Biochemist: A tyrosine on a short helix marks this site on our target, a DUF4158 domain-containing protein from Salmonella enterica. The target sequence is: MDACDTAYPRLKSNITTYQLERWYTPTGEEQDFCSKSLRDGQYKLGFFLLLKTFQCLGYFVTTAYIPGSIINHIASTEALKAEPQQLVAYDSSRTRRHHIGLIRTFLNVKPFSAKGRMLMMQAMAACALTKN

The binder is a nanobody, numbered sequentially rather than by an antibody scheme, and it starts as: QVQLQESGGGLVQAGGSLRLSCAVSGITVSNSVLYWYRQAPGKQRELVAIIRRDGYTTYADSAKGRFTISRDNTKNTVYLQMDNLKPEDTAVYYCNALHRDIYYWGQGTQVTVSS

Modelled complex:
Amino acid sequence: MDACDTAYPRLKSNITTYQLERWYTPTGEEQDFCSKSLRDGQYKLGFFLLLKTFQCLGYFVTTAYIPGSIINHIASTEALKAEPQQLVAYDSSRTRRHHIGLIRTFLNVKPFSAKGRMLMMQAMAACALTKN
Amino acid sequence: QVQLQESGGGLVQAGGSLRLSCAVSGITVSNSVLYWYRQAPGKQRELVAIIRRDGYTTYADSAKGRFTISRDNTKNTVYLQMDNLKPEDTAVYYCNALHRDIYYWGQGTQVTVSS
Repeated sequence: MDACDTAYPRLKSNITTYQLERWYTPTGEEQDFCSKSLRDGQYKLGFFLLLKTFQCLGYFVTTAYIPGSIINHIASTEALKAEPQQLVAYDSSRTRRHHIGLIRTFLNVKPFSAKGRMLMMQAMAACALTKN
Repeated sequence: QVQLQESGGGLVQAGGSLRLSCAVSGITVSNSVLYWYRQAPGKQRELVAIIRRDGYTTYADSAKGRFTISRDNTKNTVYLQMDNLKPEDTAVYYCNALHRDIYYWGQGTQVTVSS
């Protein structure tokens, strides 16, 4: 048995419609940033998933760990398809690494480092709780 | 050690159904992301279905409406129900799990759909 089965922090498992709208809906400013920064739409869903979950968690996770309710909400809101093969490919892509840099610049935050986190983004504490 | 063991494959007539099972040990399916992949001869392995830790499922276009991924957390097992099977579904089907950033693979089970 894996001794660390419960070690991963994660997004809330019981996300309400109010929470999806409040915390996981890209703003007009975020949509404009995406349009100016991304050359095409191939990984646009991945970009928004990283952005909105980073704002809640204070660190980046792969899309594999993002609850499907958040994925479906953002895909629906942005009129994008949640193609599972594209999400899996995105998680190991060079494009994802590029998007992390873009998001840090947009939010004016320091890069995450091996020295640990500079600061948790605790202003988002209501949406990014470790949870059962 | 982590083990994933598929079963339930076999020969079936077109239009028929099969249920694949993947018995998992060493990690818990409730804390894992579970995938079904398939690989037909001479083709690249392709994703069929995902069940995420929160229970949400997604499907490749080729599987939508015909296949259902599910899990039983008490039996630590993940399933793929395949209905209305077609000859083009003939492949080796693999169970795959992501747990703590490590991917684990099963050995695969053969599904053959005859016309």

Structural biologist: That tyrosine is the target's Tyr65, met by the binder's CDR2 and CDR3. CDR2 also reaches the target's Gly68 and Pro84. Every structure and binding outcome here is a computer prediction, not a measurement. We compare each trial with the reference, the best design so far.

Biochemist: What does p.Tyr56Arg do in CDR2?

Structural biologist: It is predicted to bind far more weakly. The binder's Tyr56 lies against the target's Gly68, and with arginine no reliable pose emerges. A long, charged chain may suit that exposed helix backbone poorly.

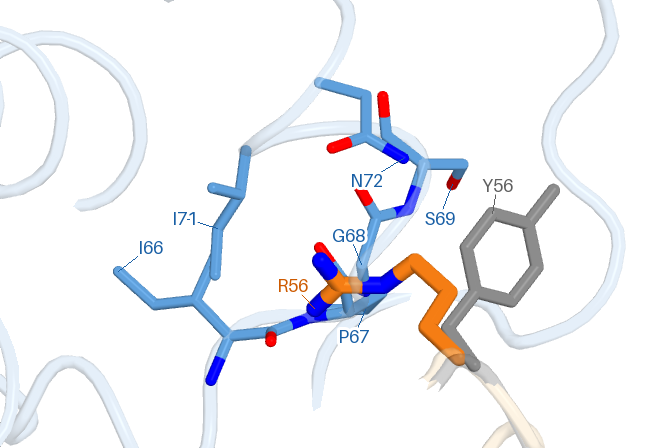
p.Tyr56Arg on the reference pose near target Gly68 and Asn72, with the old side chain gray, the new one orange and target residues blue. Here and below, any dashes link polar atoms that lie close in one sampled model; some don't hold up in repeat predictions, and the text doesn't count them.

Biochemist: And p.Tyr103His, in CDR3?

Structural biologist: Predicted binding is about the same. Neither ring makes lasting contact with the target, so the starting design stays the reference.

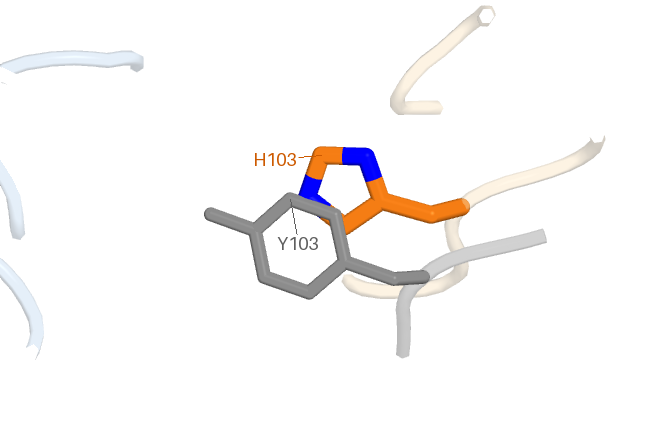
p.Tyr103His, with no target residue close enough to draw.

Biochemist: What about p.Thr28Val with p.Tyr35Gly, both in CDR1?

Structural biologist: The pair is predicted to bind far more weakly, with no dependable pose. In the reference, the binder's Thr28 has no stable contact, while its Tyr35 grazes the target's Ala64 and Val88. Losing the ring is the likelier cause, but this trial cannot separate the edits.

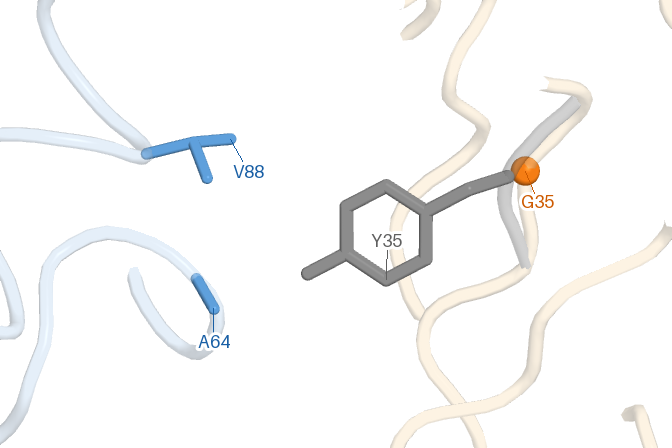
p.Tyr35Gly on the reference pose, beside target Ala64 and Val88.

Biochemist: Does p.Gly26Tyr, also in CDR1, change anything?

Structural biologist: Predicted binding is essentially unchanged. Glycine has no persistent contact with the target, and the added ring finds none either.

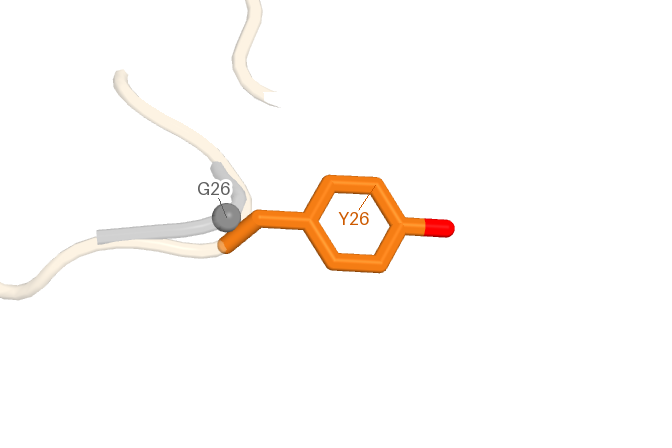
p.Gly26Tyr, with the old binder laid onto the new pose and no target residue in range.

Biochemist: How does p.Arg100Thr fare in CDR3?

Structural biologist: It is predicted to bind about as tightly as the reference. Arginine brushes the target's Asp5, Tyr8 and Tyr65, and threonine brushes only Tyr65. The positive charge apparently contributes little.

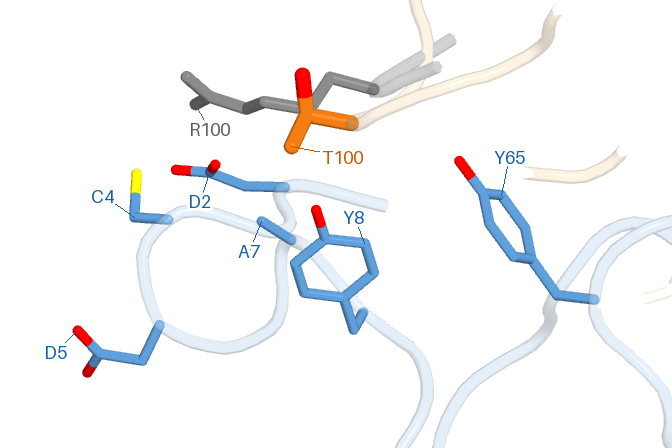
p.Arg100Thr near target Asp5, Tyr8 and Tyr65.

Biochemist: Suppose we combine p.Tyr35Asn with p.Tyr59Trp in CDR2.

Structural biologist: That variant is predicted to bind far more weakly. The binder's Tyr35 skims the target's Ala64 and Val88, and its Tyr59 skims Pro84; with both replaced, the pose is uncertain. Asparagine may be too small and polar for its neighbours, though the tryptophan could share the blame.

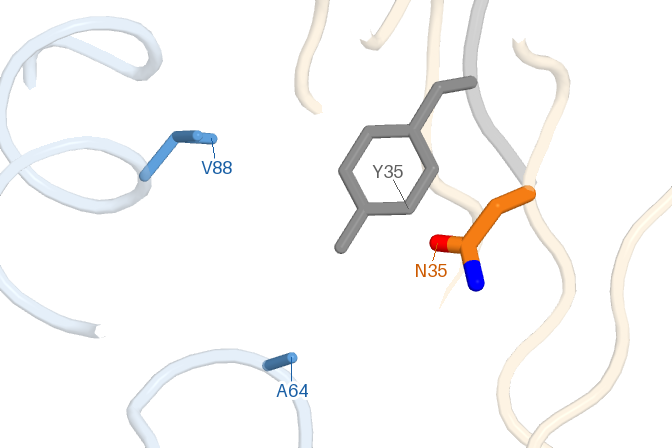
p.Tyr35Asn beside target Ala64 and Val88.

Biochemist: What happens with p.Thr58Ala in CDR2?

Structural biologist: It is predicted to bind far more tightly, and becomes the reference. Alanine rests on the target's Pro84 as threonine does, while the binder's Ile50 loses its packing there. The contacts alone do not explain the gain. Perhaps a plain methyl group fits the nonpolar proline ring better than a branched side chain with a hydroxyl.

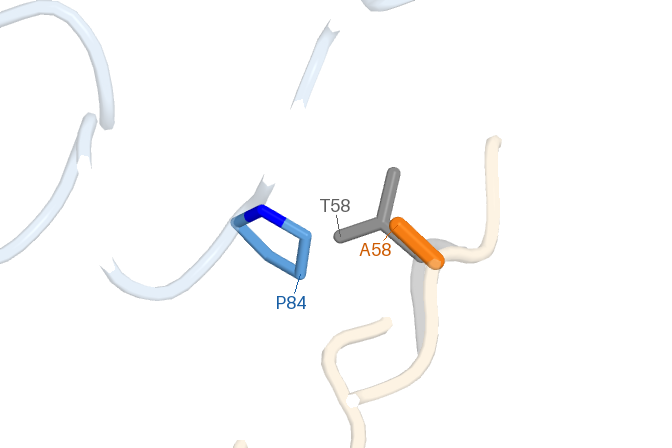
p.Thr58Ala against target Pro84.

Biochemist: With Ala58 carried forward, what does p.Tyr35Ala do?

Structural biologist: The design is predicted to bind far more weakly and has no credible pose. This single edit shows that the binder's Tyr35 matters despite its faint contact with the target's Ala64 and Val88. Its ring may fill space or support neighbouring binder loops.

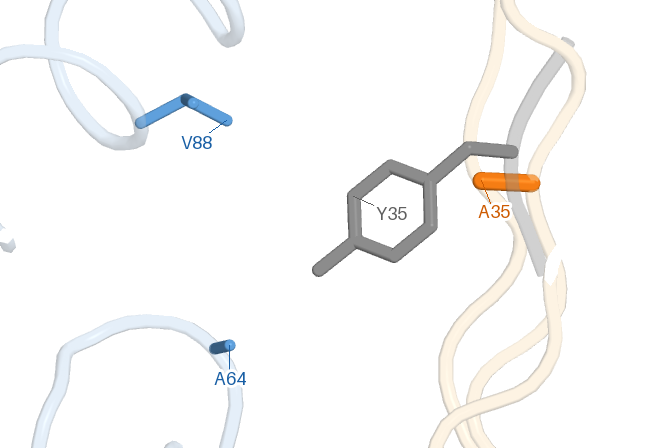
p.Tyr35Ala beside target Ala64 and Val88.

Biochemist: And p.Tyr56Asn?

Structural biologist: It is predicted to bind more weakly. In this reference, the binder's Tyr56 covers the target's Gly68 and Asn72, whereas asparagine keeps only Gly68. The pose shifts, and the binder's Arg52 loses its hydrogen bonds to the backbone of target Thr63 and Ala64. Asparagine seems to give up packing without compensation.

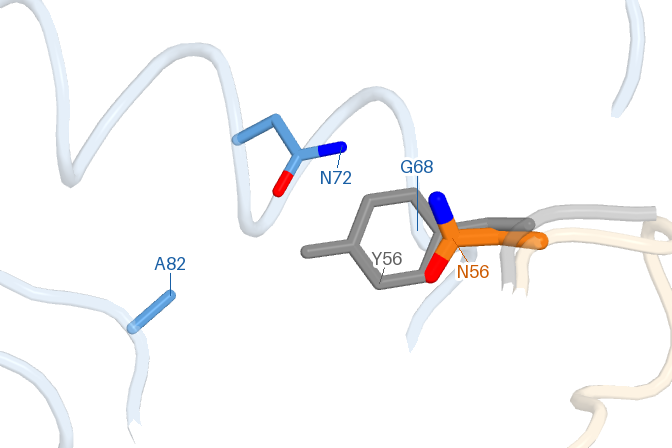
p.Tyr56Asn near target Gly68, Asn72 and Ala82.

Biochemist: What about p.Arg52Pro, also in CDR2?

Structural biologist: With proline, the nanobody is predicted to bind far more weakly, and its placement becomes unreliable. Arginine hydrogen-bonds to the backbone of the target's Thr63, Ala64 and Ile66, and leans on Ile71. Proline has neither the donors nor the reach, and may also distort the loop.

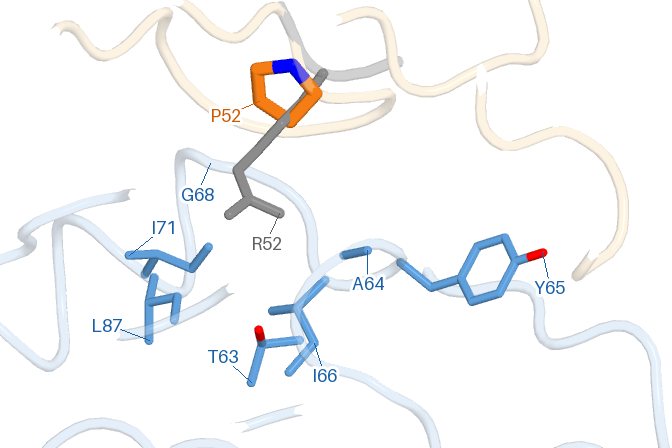
p.Arg52Pro on the reference pose, near target Thr63, Ala64, Ile66 and Ile71.

Biochemist: How do p.Tyr59Gln and p.Arg100Tyr do together?

Structural biologist: They are predicted to bind more weakly. Binder position 59 still only grazes the target's Pro84. The new Tyr100 packs against target Tyr8, where arginine merely brushed Tyr65, and the binder's Arg53 also trades Tyr65 for Tyr8. The binder's Lys64 comes near the target's similarly charged Lys81. Lost packing or repulsion could be responsible, and neither edit is isolated.

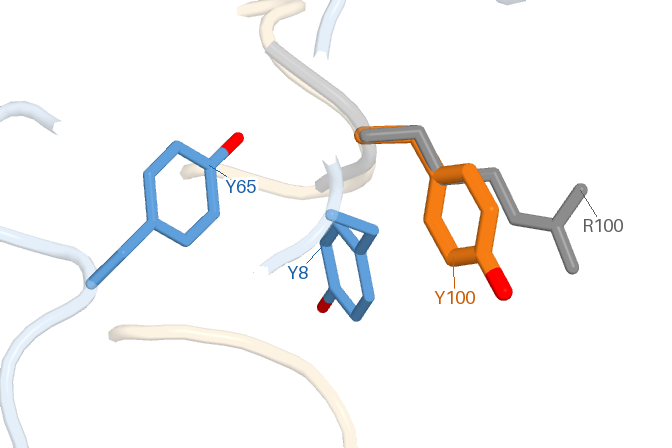
p.Arg100Tyr near target Tyr8 and Tyr65.

Biochemist: And p.Tyr56Val with p.Asp101Ile in CDR3?

Structural biologist: The combination is predicted to bind far more weakly, without a trustworthy pose. Although near the target's acidic Asp5, the binder's Asp101 packs against Tyr65 and hydrogen-bonds to it through both backbone and side chain. Isoleucine cannot make the side-chain bond, and valine offers target Gly68 and Asn72 less surface than tyrosine. Either edit could be the cause.

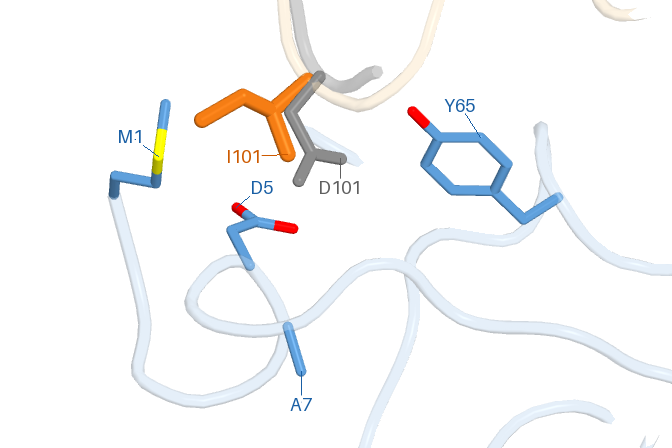
p.Asp101Ile on the reference pose, near target Asp5 and Tyr65.

Biochemist: What do p.Arg53Ile and p.Tyr56Ser do in CDR2?

Structural biologist: This pair is predicted to bind more tightly and becomes the reference. Isoleucine keeps arginine's packing on the target's Tyr65 without a positive charge near target Arg10. Serine exchanges packing on Gly68 and Asn72 for a hydrogen bond to the Gly68 backbone, and the binder's Val33 settles against target Ala64 and Tyr65. Charge relief and new contacts may both help, but neither edit can be credited alone. The binder's Arg52 loses the same bonds as with p.Tyr56Asn, so that loss need not be decisive.

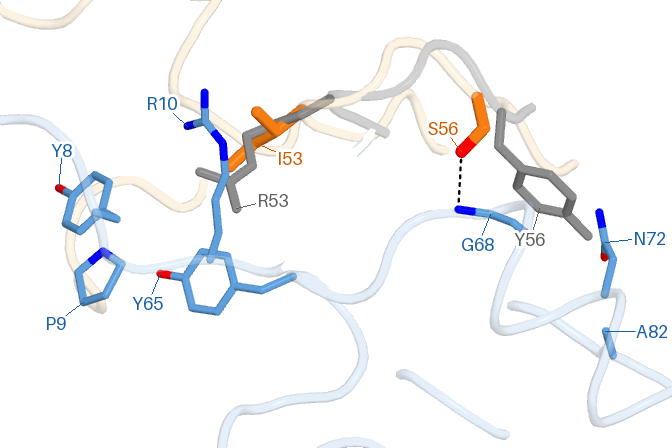
p.Arg53Ile and p.Tyr56Ser near target Arg10, Tyr65, Gly68 and Asn72.

Biochemist: Keeping those, what about p.His99Phe in CDR3?

Structural biologist: Predicted binding stays about level. Histidine only skims the target's Tyr65, and phenylalanine makes no lasting contact, so little seems to be at stake.

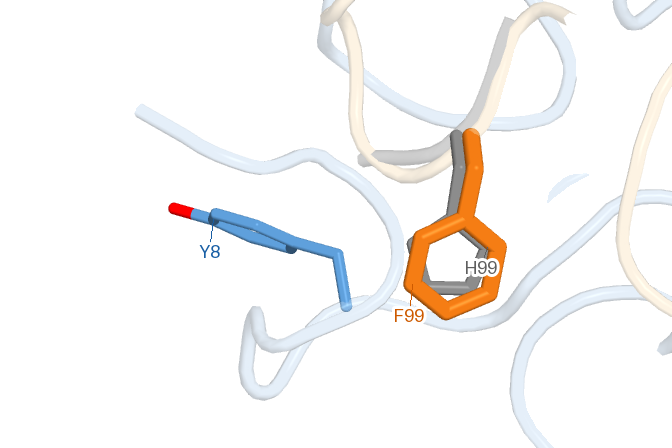
p.His99Phe near target Tyr8.

Biochemist: And p.Tyr35Trp?

Structural biologist: It is predicted to bind more weakly. Tryptophan packs against the target's Ala64, which tyrosine only brushes along with Val88, so the contacts do not explain the decline. The position may need a ring of tyrosine's particular size and shape.

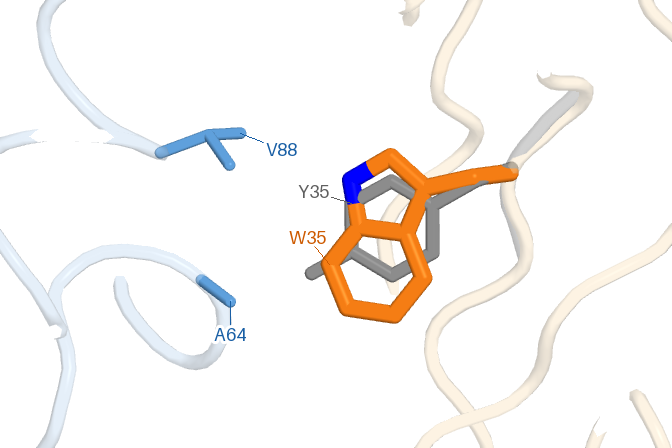
p.Tyr35Trp beside target Ala64 and Val88.

Biochemist: Which design is best overall?

Structural biologist: The one carrying p.Arg53Ile, p.Tyr56Ser and p.Thr58Ala. It has a confidently modelled interface and is predicted to bind far more tightly than the start. Its sequence is: QVQLQESGGGLVQAGGSLRLSCAVSGITVSNSVLYWYRQAPGKQRELVAIIRIDGSTAYADSAKGRFTISRDNTKNTVYLQMDNLKPEDTAVYYCNALHRDIYYWGQGTQVTVSS

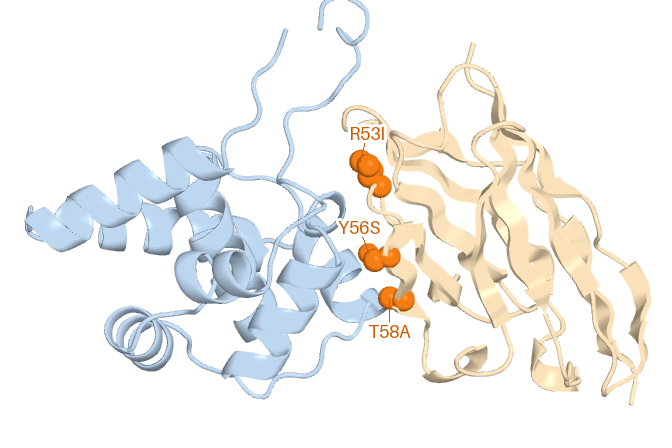
The final complex, with the target pale blue, the binder pale orange and the changed side chains as orange spheres.

Biochemist: So what does this target want from a binder?

Structural biologist: The predictions favor surrounding the target's Tyr65 with the binder's nonpolar Val33, Ile53 and Leu98, plus hydrogen bonds from Asp101. The backbone of target Gly68 takes hydrogen bonds from the binder's Asp54 and Ser56, though serine is supported only alongside Ile53. Target Pro84 suits a small, nonpolar Ala58, with framework Leu47 beside it. Keep the binder's Tyr35, and its Arg52 against target Ile71.

The predictions argue against shrinking or enlarging binder position 35, against proline at 52, against arginine or asparagine at 56, and tentatively against positive charge near target Arg10. The single edits at binder positions 26, 99, 100 and 103 make little predicted difference.